# Fitting a helical minibinder to a response regulator

How do you grip a surface that is greasy in the middle and charged at the rim? That was the problem posed by this site on a response regulator transcription factor from an Acidobacteriota bacterium. Leucines and methionines lay beside glutamates and lysines, and a 63-residue binder had to cover the former while accommodating the latter.

The target: MPVRILVADDHPVTRQGVKAILATRPDLEVCCEASDGAEALEGVLKYKPDIVVLDVSMPVMSGFTVAETIALMNLQVHVLLYTMYYSEHLLREAKRVGVQGYVSKTNAARELLQAIDRLVEGKTYFGGESSNTAAQNAGRRPLVL

The starting binder: SLRAEFRAWLRKLASSGGEEEEVARVHERVARRFARSENEEDRKFGRSLIRLMRLYVEYRKSQ

Here is the predicted structure of the unmutated complex.
């Protein structure tokens, strides 16, 4: 049985890009698309996907609100946040609400499939920590030890 | 704010263990507040909360 994925993003071009990446893997299936956070929650409840690839900046209900709702309602789905914006603050918020993955849209071609594989294994993927380290470290001092 | 009230509702749902009567009461109160908002996105959100309650009940039955 393929891994069933819901893709939630209010930009159709972005959704098509995600679907194109996922289509390279015959073990993955996009079972539902959503264009806002409320549609994403409805899709999770109705179609019961294994993973939701979830944009943060959506109308009606943000991706963080969707993720927090999934966690608090104990819905059986892995949440992978997929965002244009990557920051240490947003990463901390993602971990606090209990998502399983966090990937920058700028790294999607490289990281999306890897993140999905980790989530399928019951593990987490917080991408960009290593790939964003150089950009983040430009503004802060490295730890000497 | 209406978003803060929604977050309070979610936390109450989690602490209550998801009792259907408590969920229905809190959800209906919050949904009505959103549905009466002057903000169109809030009104859409309120309508979505009503639909989400129905789907959530069906989800719980299937568990």
């Amino acid at each position: 049985m393929p891994v069933r994925i819901l893709v939630a993003d209010d930009h159709p071009v972005t959704r098509q890009g995600v679907k194109a990446i996922l289509a390279t893997r015959p073990d993955l299936e996009v079972c539902c698309e959503a264009s806002d956070g409320a549609e994403a929650l409805e899709g999770v409840l109705k179609y019961k996907p294994d993973i939701v690839v979830l944009d943060v900046s959506m109308p009606v209900m943000s991706g963080f609100t969707v993720a927090e709702t999934i966690a608090l309602m104990n819905l059986q789905v892995h949440v992978l946040l997929y965002t244009m914006y990557y920051s240490e603050h947003l990463l901390r918020e993602a971990k606090r609400v209990g998502v399983q993955g966090y990937v920058s849209k700028t790294n999607a071609a490289r990281e999306l499939l890897q993140a999905i594989d980790r989530l399928v294994e019951g593990k987490t993927y917080f991408g960009g920590e290593s790939s964003n380290t150089a950009a983040q470290n430009a503004g802060r001092r490295p730890l000497v030890l | 704010s209406l978003r803060a009230e929604f977050r309070a509702w979610l936390r109450k749902l989690a602490s209550s263990g998801g009792e259907e009567e408590e969920v229905a009461r809190v959800h209906e109160r919050v949904a009505r507040r959103f549905a009466r908002s002057e903000n169109e996105e809030d009104r859409k959100f309120g309508r979505s909360l009503i639909r989400l309650m129905r789907l959530y009940v069906e989800y719980r039955k299937s568990q």

All structures and binding outcomes here were computed, not measured.

The binder approached with its first and third helices. Each design added swaps to the incumbent, the best binder so far, and was compared with it. Swapped residues always belong to the binder.

## R11→S and Y59→T

Swapping in R11→S and Y59→T gave a far weaker predicted binder, with no reliable placement on the target. R11 had only grazed the target. Y59, however, had lain against target L45, K48 and L75 and hydrogen-bonded to the Q76 backbone, so I suspected threonine's shorter reach.

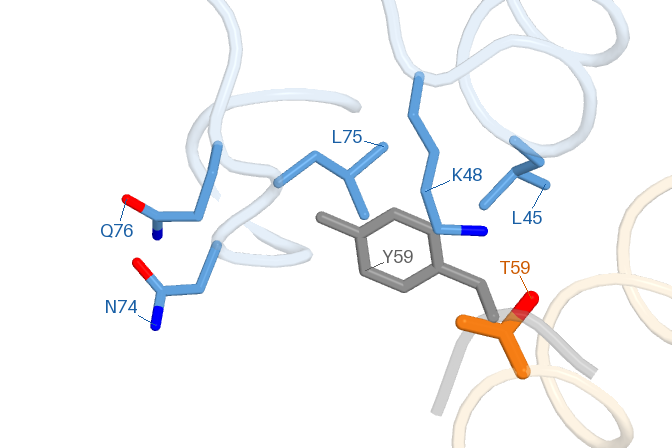
Y59→T near target L45, K48, L75 and Q76, with the old side chain gray, the new orange and the target blue. The close-ups each come from a single predicted structure, whose polar contacts are dashed; the description keeps to bonds found in a majority of the models.

## R3→W and E41→N

When the binder carried R3→W and E41→N, its predicted affinity rose sharply. On helix 1, position 3 traded a hydrogen bond to the target's V60 backbone for packing against M61 and T65. On helix 3, N41 settled against target V60, which glutamate had only brushed. A broad ring and one less charge both plausibly suited this largely nonpolar patch. The pair entered the incumbent together.

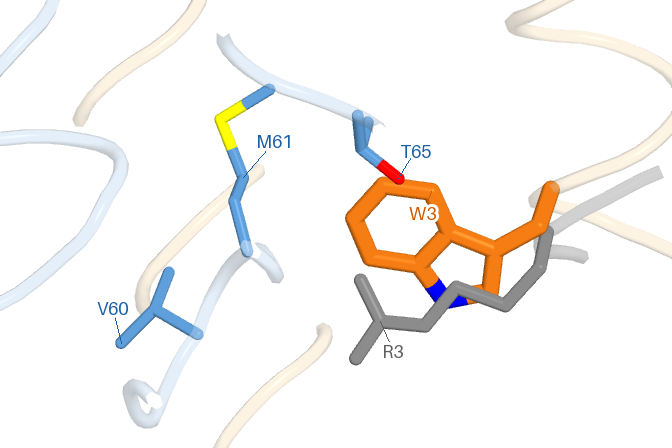
R3→W beside target V60, M61 and T65.

## L52→Q, Y56→R and Q63→I

The short version for L52→Q, Y56→R and Q63→I: far worse predicted binding. Y56 had covered target L45, M73 and L75, whereas arginine kept only L45. Q52 put a polar amide against target L41 and L45, and I63 found no lasting partner. Polar groups on greasy ground were the likely cost, though binder R11 also drew near the like-charged target R96.

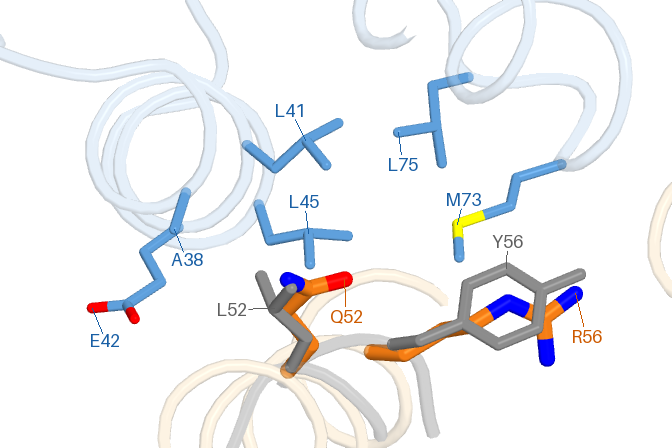
L52→Q and Y56→R among target L41, E42, L45, M73 and L75.

## L10→V and Y59→K

As for L10→V and Y59→K, the model had the binder holding far more loosely, without a dependable pose. L10 had rested on target T69 and L72. Lysine at 59 removed the ring and would have brought positive charge toward target K48, though I could not separate the two swaps.

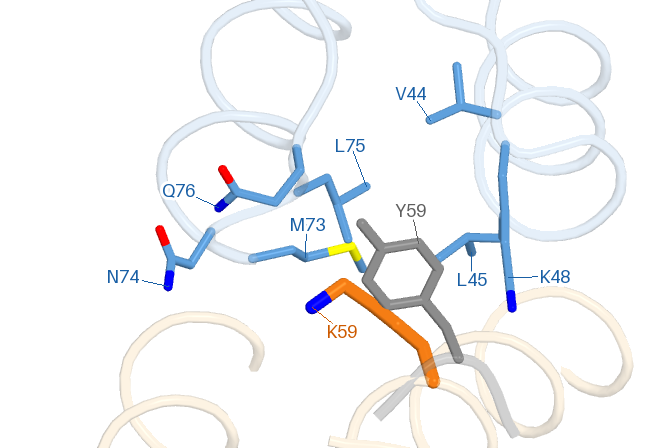
Y59→K near target L45, K48, L75 and Q76.

## K44→R and Y56→V

With K44→R and Y56→V in place, predicted binding was much worse. Position 44 stayed against target V60. Valine at 56 kept target L45 and M73 but fell short of L75, suggesting that this position needed reach as well as greasiness.

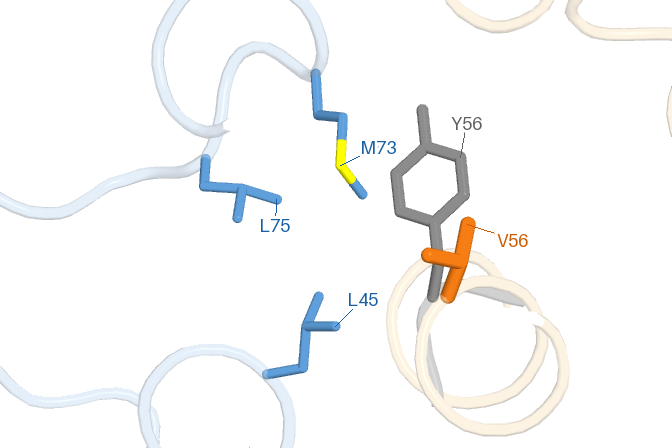
Y56→V beside target L45, M73 and L75.

## A14→I and F45→E

The complex bearing A14→I and F45→E was predicted to be looser. I14 gained packing on target L72, but E45 abandoned target V60 and M61, an unwelcoming surface for a carboxylate. Binder N41 and K44 also lost target V60, and binder Y56 lost target L75.

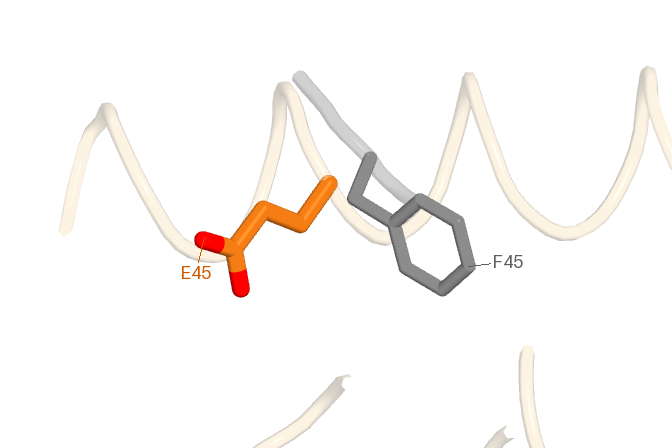
F45→E, with the old binder overlaid on the new pose and no target residue near enough to draw.

## R7→W and L10→M

Swapping in R7→W and L10→M left a weaker predicted binder. Tryptophan reached target T69, where arginine had skimmed E68, and position 10 moved from target T69 and L72 to M73. The added bulk may have reseated helix 1, but the contacts offered no clear explanation.

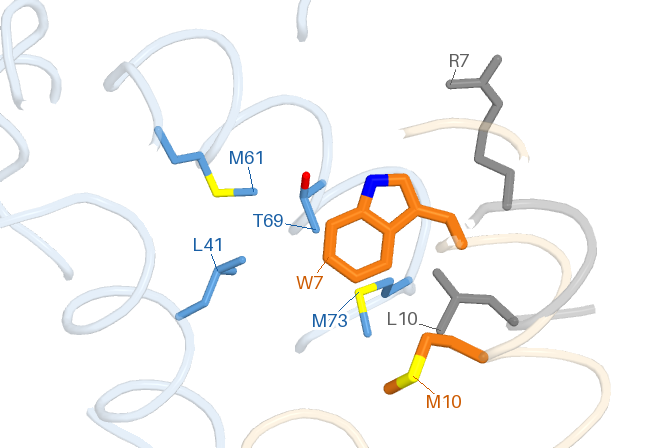
R7→W and L10→M near target M61, T69 and M73, with the old binder overlaid on the new pose.

## R51→K and Q63→M

When the binder carried R51→K and Q63→M, its predicted affinity held steady. Lysine preserved arginine's salt bridge to target E42, so either positive group seemed to serve. Position 63, at the binder's tip, remained marginal. The incumbent stayed.

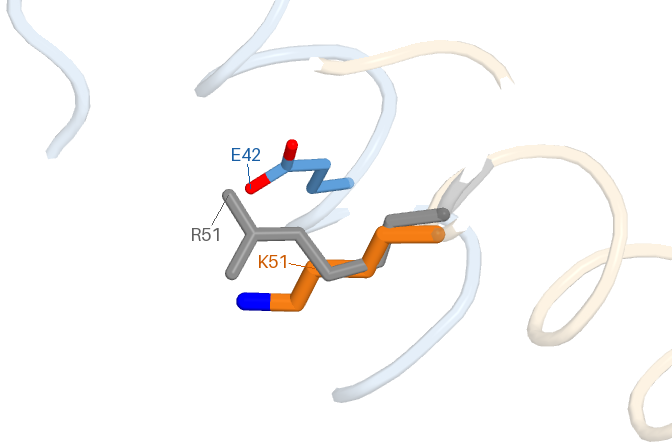
R51→K beside target E42.

## F45→W, R51→Y and L55→S

In short, for F45→W, R51→Y and L55→S: worse predicted binding. W45 reached target A38 and L41 and kept M61, but left V60. Y51 gave up the salt bridge to target E42. S55 hydrogen-bonded to that glutamate and still touched target L45, yet probably repaid neither the lost charge nor leucine's larger surface.

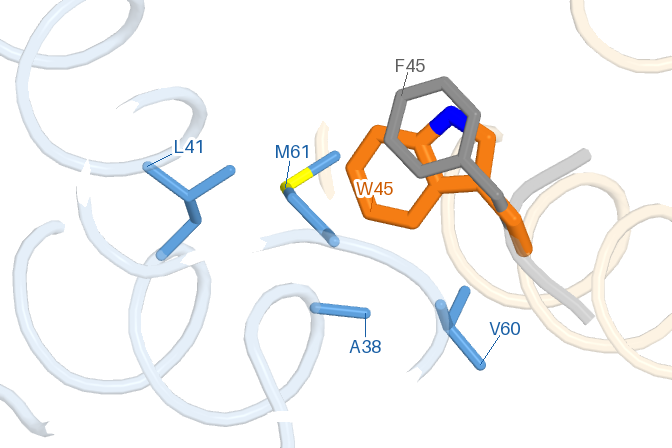
F45→W among target A38, L41, V60 and M61.

## L55→V and S62→L

As for L55→V and S62→L, the modelled grip was far looser, and no trustworthy pose emerged. L55 had spanned target E42 and L45, and valine is shorter and less comfortable in a helix. Leucine at 62 also removed a hydroxyl near target K48. Either could have mattered.

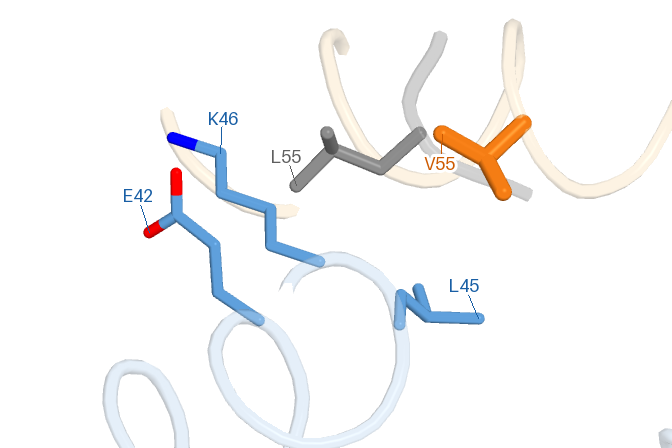
L55→V near target E42, L45 and K46.

## L49→I and L52→I

With L49→I and L52→I in place, predicted binding improved. I52 kept target L41 and E42 and added A38, perhaps because its branching fitted that helix face better. I49, like the leucine before it, had no persistent target contact, so any contribution was probably indirect. Binder R7 also formed a salt bridge with target E68. This design became the incumbent.

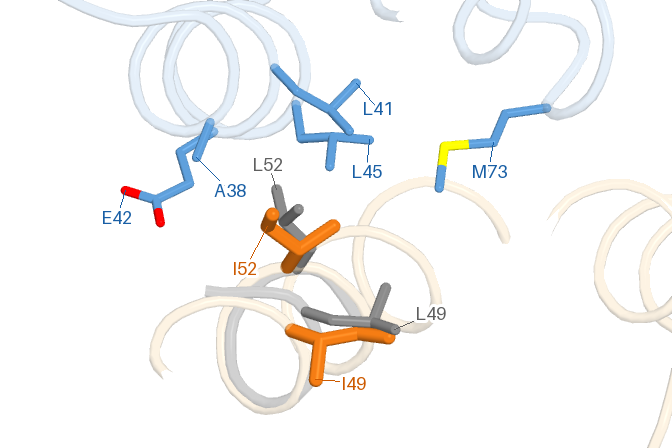
L52→I and L49→I with target A38, L41, E42, L45 and M73.

## I52→R, Y56→N and S62→T

The complex bearing I52→R, Y56→N and S62→T was predicted to be far looser, its arrangement uncertain. Side chains that had covered target L41, L45, M73 and L75 turned polar. That seemed a likelier cause than the modest change at 62, where serine had hydrogen-bonded to target K48.

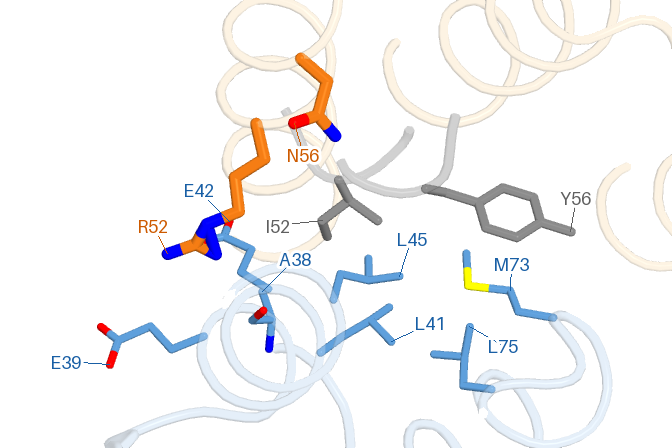
I52→R and Y56→N near target L41, L45, M73 and L75, overlaid on the earlier design's pose.

## F45→K, I52→P and Y56→D

Swapping in F45→K, I52→P and Y56→D produced a much weaker predicted binder that could not be placed with confidence. Charges replaced the rings facing target M61 and the L45, M73 and L75 patch, while proline probably disrupted helix 3.

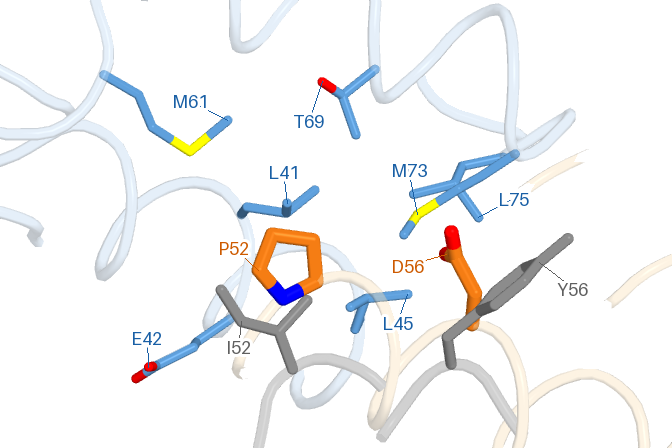
I52→P and Y56→D near target L41, L45, M73 and L75, overlaid on the earlier design's pose.

## L10→I and A14→M

When the binder carried L10→I and A14→M, its predicted affinity barely moved. I10 held target L72 and M73, as leucine by now did. M14 reached target M73, but binder I52 lost target A38. The extra nonpolar surface brought no net gain, and neither swap was kept.

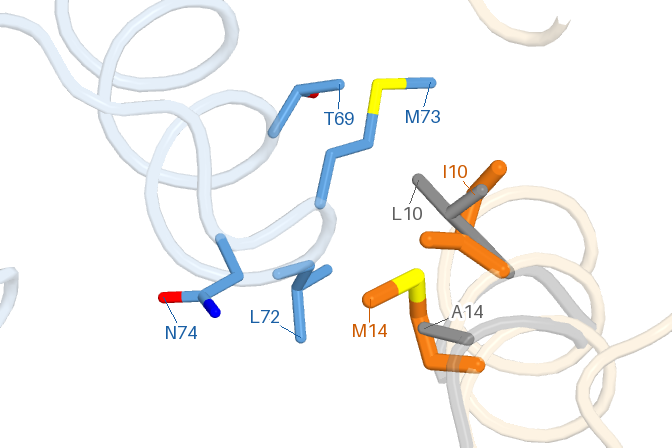
L10→I and A14→M beside target T69, L72 and M73.

## F6→W, L10→V and G18→T

The short version for F6→W, L10→V and G18→T: better predicted binding. Phenylalanine had scarcely reached target T69. Tryptophan packed against it and M61, and hydrogen-bonded to T69, something phenylalanine's ring cannot do. V10 retained target L72 and M73, while T18 stayed off the interface.

W6 was the likeliest contributor, and all three swaps joined the incumbent. Valine's acceptance here also pointed toward Y59→K as the trouble in their earlier pairing, although the background had changed.

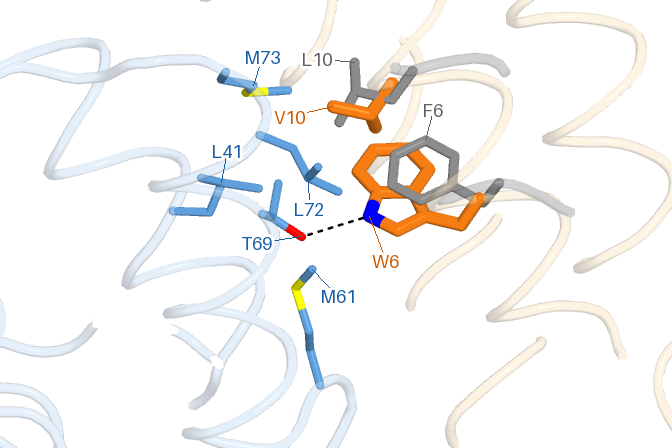
F6→W and L10→V among target M61, T69, L72 and M73.

## A8→D and E40→R

As for A8→D and E40→R, predicted binding matched the incumbent's. Neither position engaged the target consistently before or after, which probably explained why the charge changes mattered so little. Neither was retained.

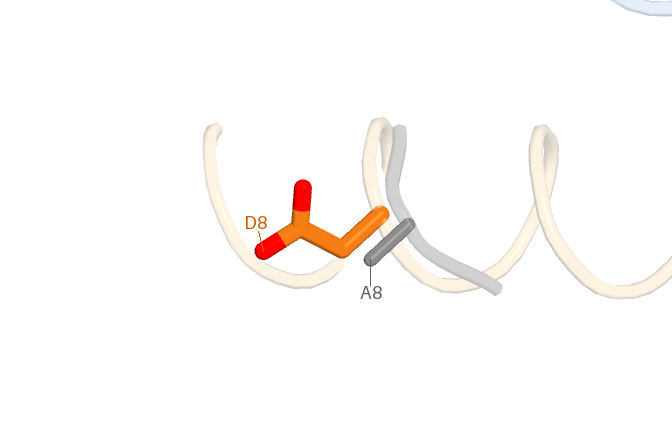
A8→D, with no target residue near enough to draw.

## S16→P, F45→M and S48→H

With S16→P, F45→M and S48→H in place, the binder was predicted to bind about as well as before. Methionine covered target V60 and M61 as phenylalanine had, suggesting that a ring was optional. H48 packed on target A38 and E42 and hydrogen-bonded to the latter, without net benefit. P16 sat in a loop, out of contact. The incumbent remained.

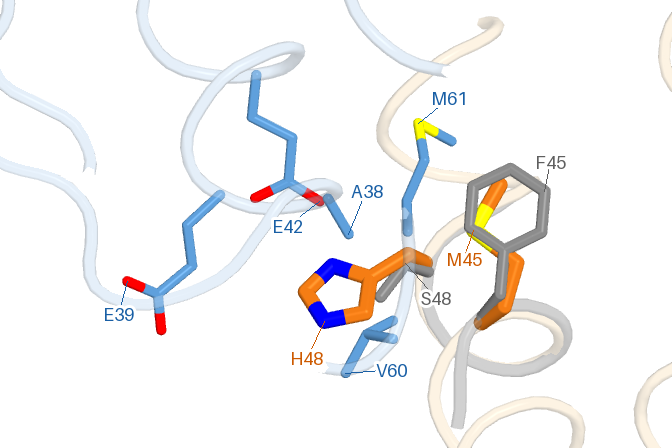
F45→M and S48→H near target A38, E42, V60 and M61.

## W3→K, A14→L and Y59→N

The complex bearing W3→K, A14→L and Y59→N was predicted to be far looser. K3 exchanged packing on target M61 and T65 for a hydrogen bond to the V60 backbone. N59 replaced tyrosine's broad contacts with a bond to the target's L45 backbone. Binder W6 also lost its hydrogen bond to target T69. L14 gained packing on target L72 and M73, apparently too little to offset two lost rings.

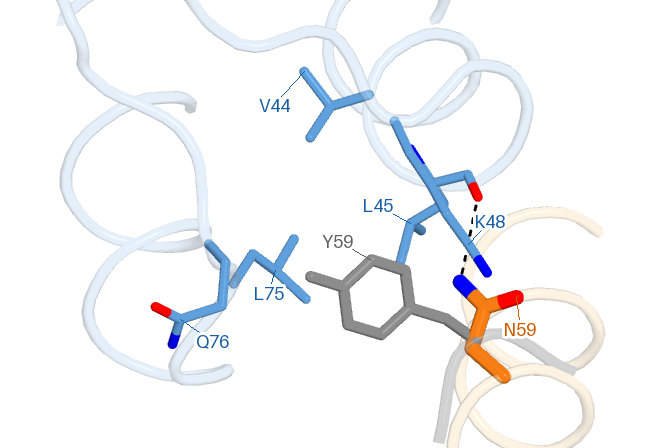
Y59→N near target L45, K48, L75 and Q76.

## What this target wanted

The best design combined R3→W, F6→W, L10→V, G18→T, E41→N, L49→I and L52→I. It was predicted to bind far better than the starting binder, with a confidently modelled interface.

Its sequence: SLWAEWRAWVRKLASSGTEEEEVARVHERVARRFARSENENDRKFGRSIIRIMRLYVEYRKSQ

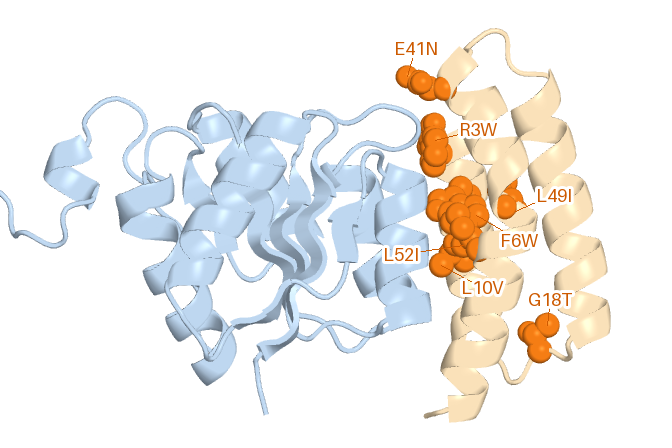
The final complex, with the target pale blue, the binder pale orange and side chains changed from the start as orange spheres.

On helix 1, the predictions favored tryptophans at 3 and 6 around target M61, T65 and T69, and a branched aliphatic residue at 10 against target L72 and M73. On helix 3, they favored phenylalanine or methionine at 45 over target V60 and M61, with a neutral N41 nearby. I52 and L55 covered target L41 and L45, and tyrosines at 56 and 59 extended that cover to target L75. At the rim, the favored design paired positive side chains at 7 and 51 with target E68 and E42, and S62 with target K48.

The predictions argued against charge at 45, polar residues or proline at 52, shortening 55, and above all giving up either tyrosine: every design that replaced Y56 or Y59 fared far worse. Because swaps always came in groups, these assignments remained inferences. The modelled preference was for broad, well-fitted cover over the greasy middle, with charges matched at the edge.